The target is 5-hydroxyisourate hydrolase.

Target sequence: MISTHILDTNLGKPAAQVEVKLFHAATHELIATAITNQDGRVSDFGIKNLGKGAYQLEFEVAPYFSSQQIKTFFPRVCIQFFIEDTNQHYHIPLLISPFAYSTYRGS

Starting nanobody, numbered sequentially rather than by an antibody scheme: EVQLVESGGGLVQPGGSLTLSCAASGFSISTYMMAWYRQAPGKKRELVAYILPSGRTAYMKSVKGRFTISRDNAKNSVYLQMNSLRAEDTAVYYCAAVELKTFEMYWGQGTLVTVSS

Predicted structure:
């Protein structure tokens, strides 16, 4: 199970209505697309039976910032991560501002 | 009770320096992202800089190279060293703490910095 949570550090608020795409990292095959809710979350991508391997989340941050008339350095943010234990939950938070981002493995 | 109390604001000439301090009580900052935001009159609040528990920092473009955020977990405090101050740095500066598991935020009341000749 994969989830994410986006904090807009520019405003100090959850980032709602951000499109997030999940890919296989090696092939760049699209697995799922979701949109963050009002709390800035995607709780799951509606995906069963993800195998071990490398995956990528892509966060469409430029449309999010452009809707606020803010220019950003980032057209999108891409975060690759491994799934080693298919029975675990993988939470990948994003701290995003127009000029920087940070991520870490969440819990 | 969670509190963040800023200090160190004041009037300074262009090119001058100030150090802002933020003292936290009611929680330990050691696991939090700590940040400085600012709000100029008639403008939206904007992020100035943040520092993660790991020590990793980020700065807005206009302050990078001039401002330095730091944390002292033993004193439960965060600082903003502001050098080469400009008129456009005039604002109320707010300390904030973000719990990284929940993204719950706590805010100070702010300290005014005025850069004027």
């Amino acid at each position: 199970m994969i989830s994410t949570h986006i904090l807009d550090t520019n405003l100090g608020k959850p980032a709602a209505q951000v499109e997030v795409k999940l890919f296989h990292a090696a092939t760049h095959e699209l697995i799922a697309t979701a949109i963050t809710n009002q709390d800035g979350r995607v709780s799951d991508f509606g995906i069963k039976n993800l195998g071990k391997g490398a995956y990528q989340l892509e966060f469409e941050v430029a449309p999010y910032f452009s809707s606020q008339q803010i220019k950003t350095f980032f057209p999108r943010v891409c975060i690759q991560f491994f799934i080693e234990d298919t029975n675990q939950h993988y939470h990948i938070p994003l701290l995003i501002s127009p000029f920087a981002y940070s991520t870490y493995r969440g819990s | 009770e969670v509190q963040l109390v800023e200090s160190g604001g004041g009037l300074v000439q262009p090119g001058g320096s100030l150090t802002l301090s933020c003292a936290a009580s009611g929680f330990s900052i050691s696991t939090y992202m700590m940040a400085w935001y600012r709000q100029a009159p008639g403008k939206k609040r904007e992020l100035v800089a943040y520092i993660l528990p790991s020590g990793r920092t980020a700065y807005m473009k206009s302050v990078k190279g001039r401002f330095t955020i730091s944390r002292d977990n033993a004193k439960n405090s965060v600082y903003l060293q502001m050098n080469s101050l400009r008129a456009e740095d005039t604002a109320v500066y707010y300390c904030a703490a973000v719990e990284l598991k929940t993204f719950e935020m706590y805010w100070g009341q702010g300290t005014l910095v005025t850069v004027s000749s």

All structures and binding effects described here are computed predictions, and none has been tested by experiment.

The first variant carries Lys101→Asp in the nanobody's CDR3 loop and ranks about level with the starting design, which remains the baseline. Lys101 only grazes the target's Ser107, whereas Asp rests against that residue and forms hydrogen bonds with it, including to its backbone. These bonds may simply replace ones that both partners would otherwise make with water.

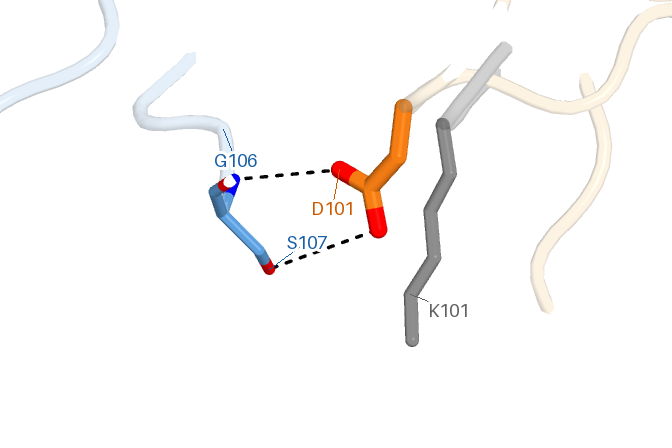
Lys101→Asp near Gly106 and Ser107 of the target, with the old side chain gray, the new one orange and target residues blue. Each close-up shows one of several predicted models, with close polar atoms joined by dashes; the text follows the consensus of the predictions, so the two can differ.

Thr102→Ser and Phe103→Met, both in CDR3, together give a variant that is predicted to bind worse. In the baseline, Thr102 lightly touches the target's His5 and Arg41, while Phe103 packs against its strand residues His5, Ile6, Leu7 and Leu95. The variant cannot be placed reliably on the target. Loss of the aromatic ring is the likelier cause, although the two mutations are not separated.

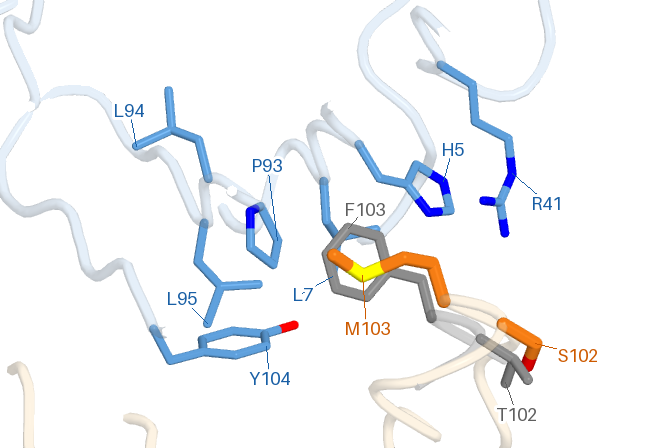
Thr102→Ser and Phe103→Met, with target residues including His5, Leu7, Arg41 and Leu95.

Pairing Ala58→Tyr in CDR2 with Lys101→Gln is predicted to be very damaging. Both original residues make marginal contact, Ala58 with the target's Ala100 and Lys101 with its Ser107. Tyrosine may be too large for the space around position 58, but without a dependable model of this complex, neither mutation can be singled out.

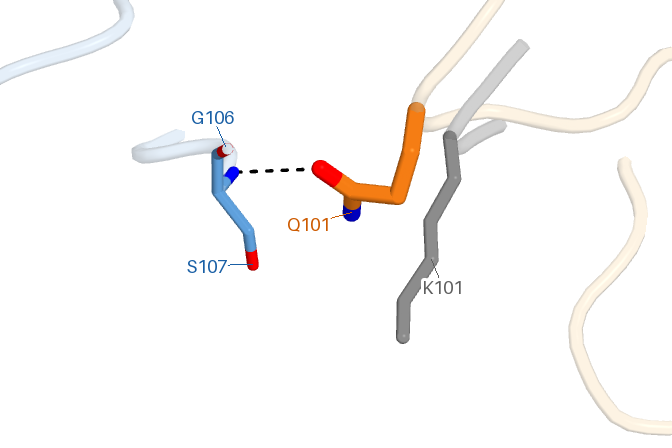
Lys101→Gln beside the target's Gly106 and Ser107.

With Arg56→Glu in CDR2, the nanobody is predicted to bind better, and this variant becomes the baseline. Arg56 only brushes the target's Tyr101 and Ser102, while the shorter Glu forms a hydrogen bond with Ser102. A carboxylate is a good acceptor for a serine hydroxyl, though the appearance of a bond does not prove that it causes the gain.

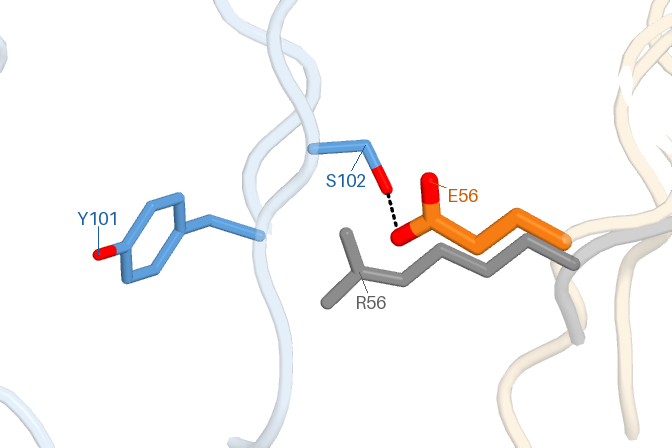
Arg56→Glu beside the target's Tyr101 and Ser102.

Leu100→Lys in CDR3 is predicted to destabilize the complex severely. Leu100 lies against the target's Tyr104 and also hydrogen-bonds to it through the nanobody backbone. No trustworthy binding arrangement emerges for the variant. Because Lys has the same backbone groups, the penalty probably comes from putting a flexible, charged side chain where a hydrophobic one meets the tyrosine.

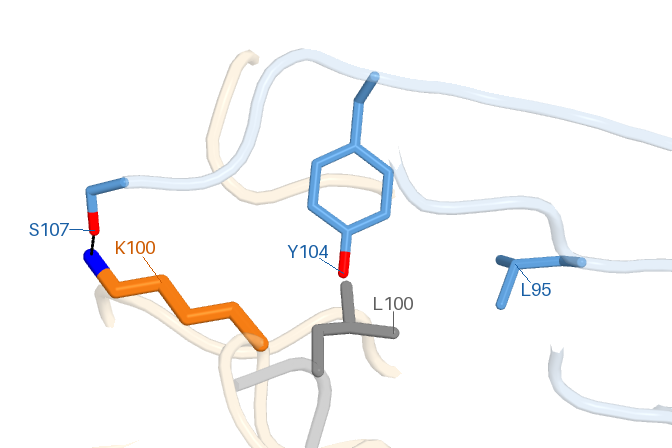
Leu100→Lys with the target's Leu95, Tyr104 and Ser107.

A variant combining Phe103→Thr and Met105→Leu in CDR3 ranks far lower. In the baseline, Phe103 covers the target's His5, Ile6, Leu7, Pro93 and Leu95, and Met105 sits against its Gly12. The new contacts are uncertain. A small, polar Thr seems a poor substitute on such a broad, mostly nonpolar patch, but Leu105 may contribute as well.

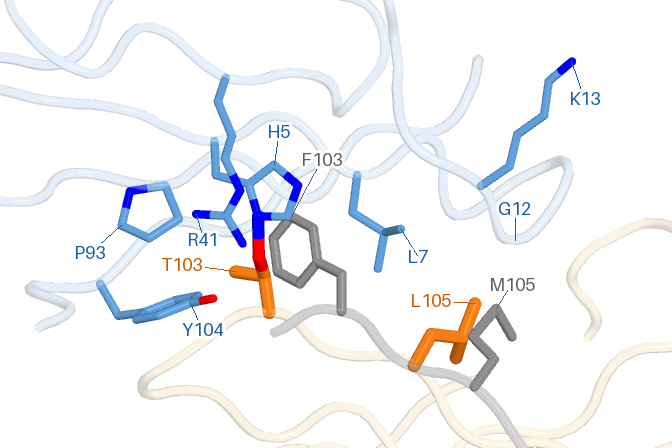
Phe103→Thr and Met105→Leu, with target residues including His5, Leu7, Gly12 and Pro93.

Glu56→Ser is predicted to be tolerated, with no clear gain or loss, so the baseline keeps Glu. The hydrogen bond to the target's Ser102 disappears, and Ser56 finds no lasting contact in its place. That bond therefore appears dispensable, and the contacts alone do not explain why Glu outranks the original Arg.

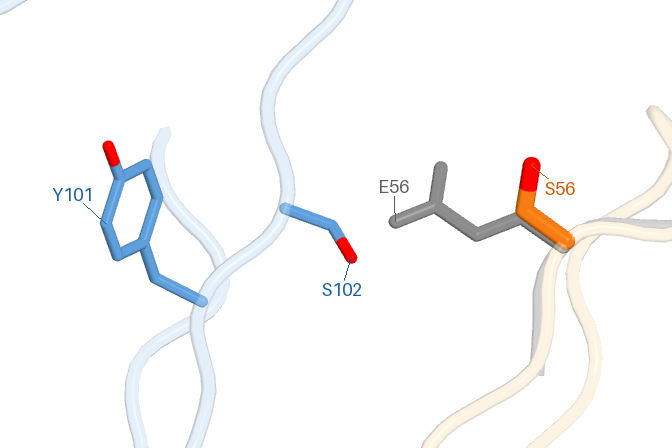
Glu56→Ser beside the target's Tyr101 and Ser102.

Ala58→Val together with Met105→Phe is predicted to stabilize the complex, and both enter the baseline. Val packs against the target's Ala100, which Ala hardly reaches, and Phe keeps the contact with target Gly12 while extending to Leu7. The surrounding interface shifts too. The nanobody's Tyr50 gains packing against Thr9 and Leu95, while its Met33, Leu47 and Val98 lose their packing against Thr9, Phe99 and Leu7, respectively. Fuller nonpolar contact plausibly explains the gain, but the credit cannot be divided between the mutations.

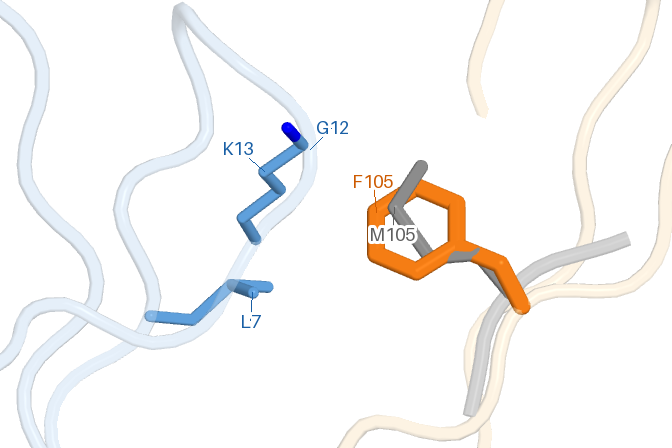
Met105→Phe with the target's Leu7, Gly12 and Lys13.

Introducing Leu52→Gln in CDR2 along with Phe103→Val gives a nanobody predicted to bind much worse. Leu52 and Phe103 converge on the target's Leu95 from different loops, and Phe103 also spans His5, Ile6 and Leu7. The variant has no reliable modeled position. Making one side chain polar and the other smaller probably strips away this shared hydrophobic cover.

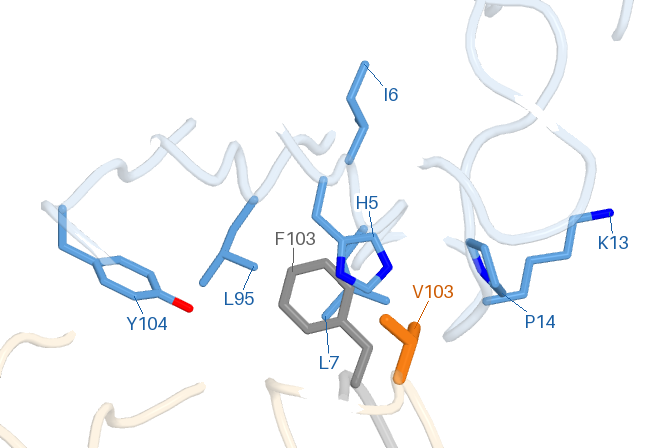
Phe103→Val, with target residues including His5, Ile6, Leu7 and Leu95.

The combination of Tyr50→Ile in CDR2 and Lys101→Trp ranks far below the baseline. Tyr50 packs against the target's Thr9 and Leu95 and hydrogen-bonds to its Ser102, while the backbone of Lys101 bonds to target Arg41. How the variant would sit is unresolved. Ile offers neither the ring nor the hydroxyl of Tyr, which suggests one cause, and the bulk of Trp could be another.

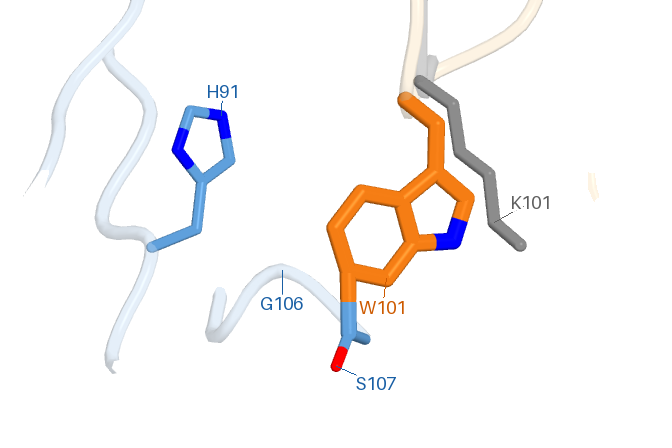
Lys101→Trp with the target's His91, Gly106 and Ser107.

Lys101→Arg with Phe105→Leu is predicted to be damaging. Position 101 loses its backbone hydrogen bond to the target's Arg41 and only skims that residue and Ser107. Leu105 gives up the packing against target Leu7 and scarcely meets Gly12. The nanobody's Met33 and Val98 regain their contacts with Thr9 and Leu7, evidently without compensating. The result fits a preference for a ring at position 105, although it does not isolate one.

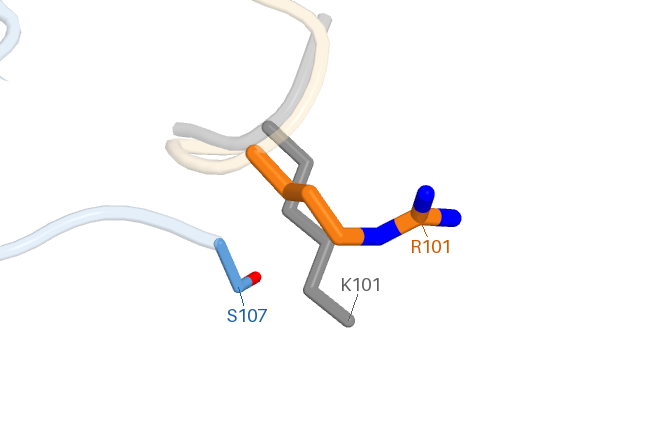
Lys101→Arg beside the target's Ser107.

The variant bearing Glu56→Arg and Phe105→Tyr ranks higher and becomes the baseline. Where Glu has just its hydrogen bond to the target's Ser102, the restored Arg bonds to Ser102, packs against it and also bonds to the backbone of Tyr101. Tyr105 preserves the ring's contacts with target Leu7 and Gly12. Arg56 is much more engaged than in the starting design, suggesting that its value depends on its surroundings, but either mutation could supply the gain.

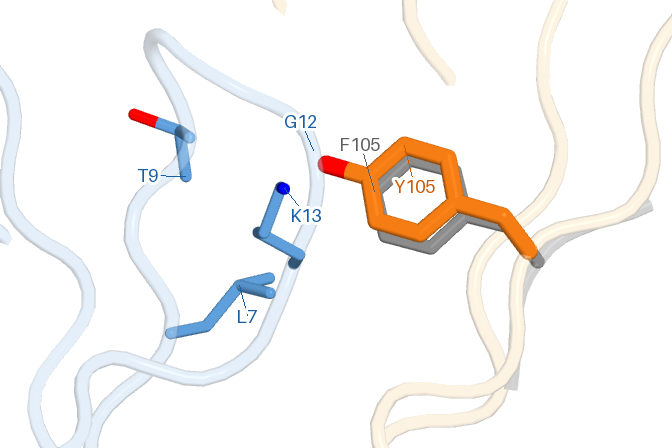
Phe105→Tyr with the target's Leu7, Thr9, Gly12 and Lys13.

On its own, Tyr50→Asn is predicted to destabilize the complex. Tyr50 lies against the target's Thr9, Leu95 and Ser102 and hydrogen-bonds to the last of these, whereas the short Asn holds no persistent contact. The nanobody's Leu52 also loses its packing against Leu95, and Arg56 its bond to Ser102. Tyr50 thus seems to help position its CDR2 neighbors.

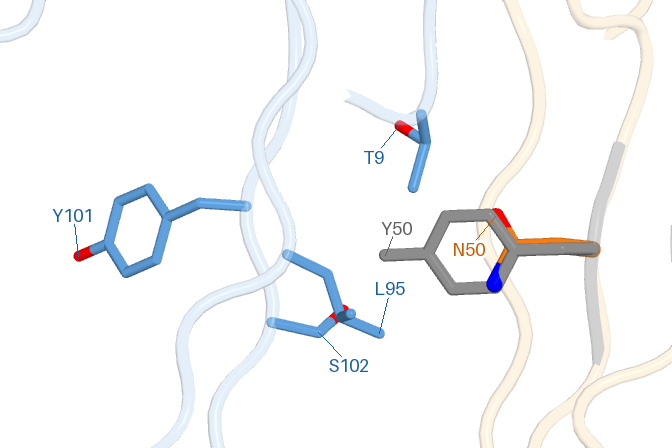
Tyr50→Asn with the target's Thr9, Leu95, Tyr101 and Ser102.

When Arg56→His is combined with Val98→Tyr in CDR3, the nanobody is predicted to bind far worse. His56 loses the hydrogen bonds to the target's Tyr101 and Ser102, keeping only a glancing contact with Ser102. Val98 hardly reaches target Leu7, but Tyr98 packs against His5, Leu7 and Leu95 and hydrogen-bonds to His5. The nanobody's Met33 and Tyr37 gain packing too, yet its Phe103 loses Ile6, Leu7 and Leu95. The new ring appears to compete with Phe103 for the same surface, a cost that cannot be separated from the losses at position 56.

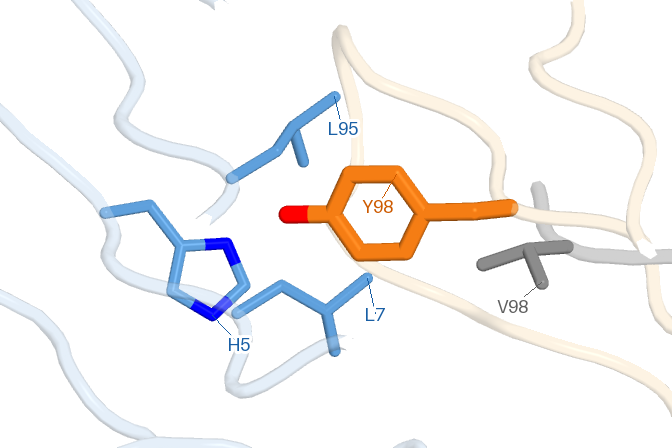
Val98→Tyr with the target's His5, Leu7 and Leu95.

The single mutation Tyr50→Trp is predicted to be highly damaging. Trp still packs against the target's Thr9, Leu95 and Ser102, but the hydrogen bond to Ser102 is gone. Aromatic packing alone is apparently insufficient here. The missing hydroxyl may matter, and the larger ring may also fit less comfortably.

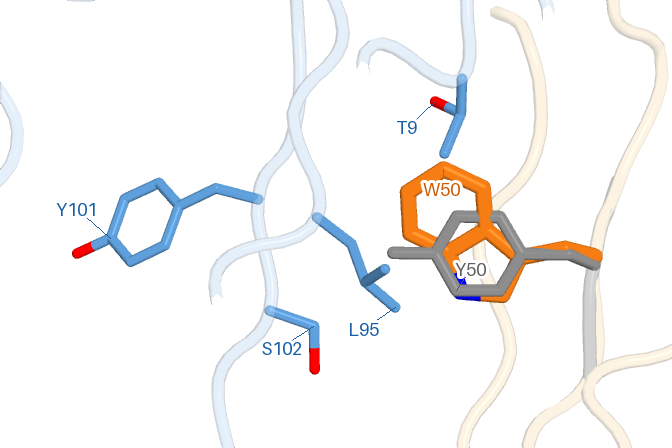
Tyr50→Trp with the target's Thr9, Leu95, Tyr101 and Ser102.

Exchanging two CDR2 side chains through Tyr50→Leu and Leu52→Tyr yields a variant that ranks much lower. Both original residues pack against the target's Leu95, and Tyr50 also engages Thr9 and Ser102. The modeled complex is too uncertain to show new contacts, but the outcome suggests that a tyrosine at position 52 cannot stand in for one at 50.

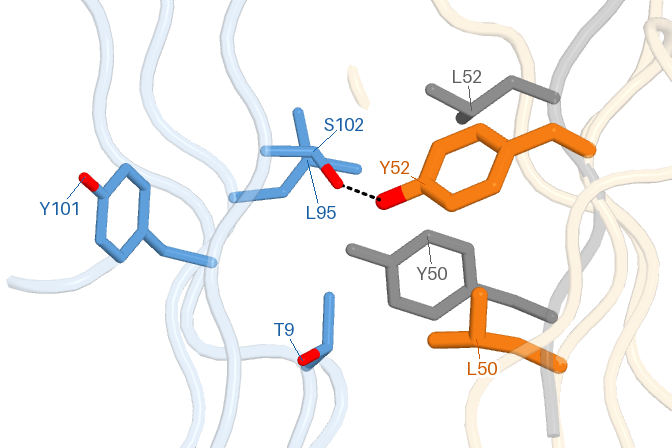
Tyr50→Leu and Leu52→Tyr with the target's Thr9, Leu95, Tyr101 and Ser102.

After Thr102→Tyr in CDR3, the nanobody is predicted to bind worse. Thr and Tyr alike make only faint contact with the target's His5 and Arg41, so the contacts do not explain the decline.

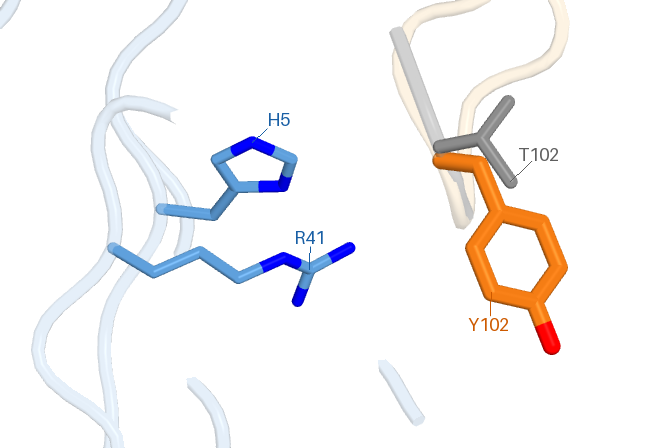
Thr102→Tyr beside the target's His5 and Arg41.

Tyr50→Trp paired with Leu52→Gly is predicted to destabilize the complex greatly. Trp again packs against the target's Thr9, Leu95 and Ser102 without the hydrogen bond, and Gly gives up the contact that Leu52 makes with Leu95. Whatever room the smaller neighbor provides, it does not rescue Trp.

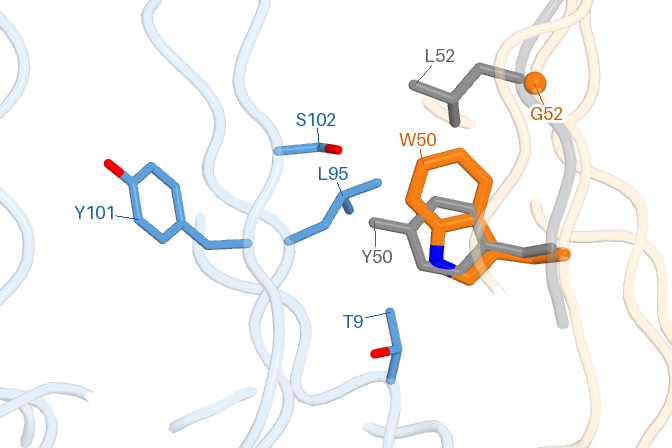
Tyr50→Trp and Leu52→Gly with the target's Thr9, Leu95, Tyr101 and Ser102.

The best design overall is the baseline established by Glu56→Arg and Phe105→Tyr. Because position 56 returns to its original residue, the net mutations are Ala58→Val and Met105→Tyr. This design ranks far higher than the starting nanobody, and its interface is predicted with moderate confidence.

Final sequence: EVQLVESGGGLVQPGGSLTLSCAASGFSISTYMMAWYRQAPGKKRELVAYILPSGRTVYMKSVKGRFTISRDNAKNSVYLQMNSLRAEDTAVYYCAAVELKTFEYYWGQGTLVTVSS

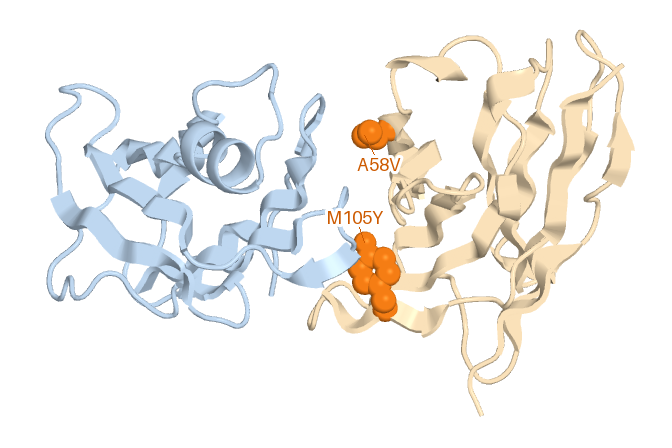
The whole final complex, with the target pale blue, the nanobody pale orange and the changed side chains, Val58 and Tyr105, as orange spheres.

Against this target, the predictions favor a binder that covers the nonpolar strand surface around Leu7 and Leu95 and offers hydrogen bonds near Ser102. In CDR3, they favor Phe103 across the target's His5, Ile6, Leu7 and Leu95, a hydrophobic Leu100 against its Tyr104, and an aromatic residue at 105 over its Leu7 and Gly12. In CDR2, Tyr50 is the clearest preference, supplying both a ring for packing and a hydroxyl for the target's Ser102. Nonpolar Leu52 and compact Val58 meet the target's Leu95 and Ala100, although the evidence for them, as for positions 103 and 105, comes from paired mutations. Position 56 accepts several polar residues, with Arg well connected in the final setting, and framework Tyr37 and Leu47 contact the target's Thr9.

The predictions argue against replacing Tyr50, putting Lys at position 100 or Tyr at 102, and probably against shrinking Phe103 or crowding it from position 98. Extra hydrogen bonds to the target's terminal Ser107 bring no predicted advantage. Added contact looks most useful when it extends the nonpolar packing and leaves Tyr50 and Phe103 in place.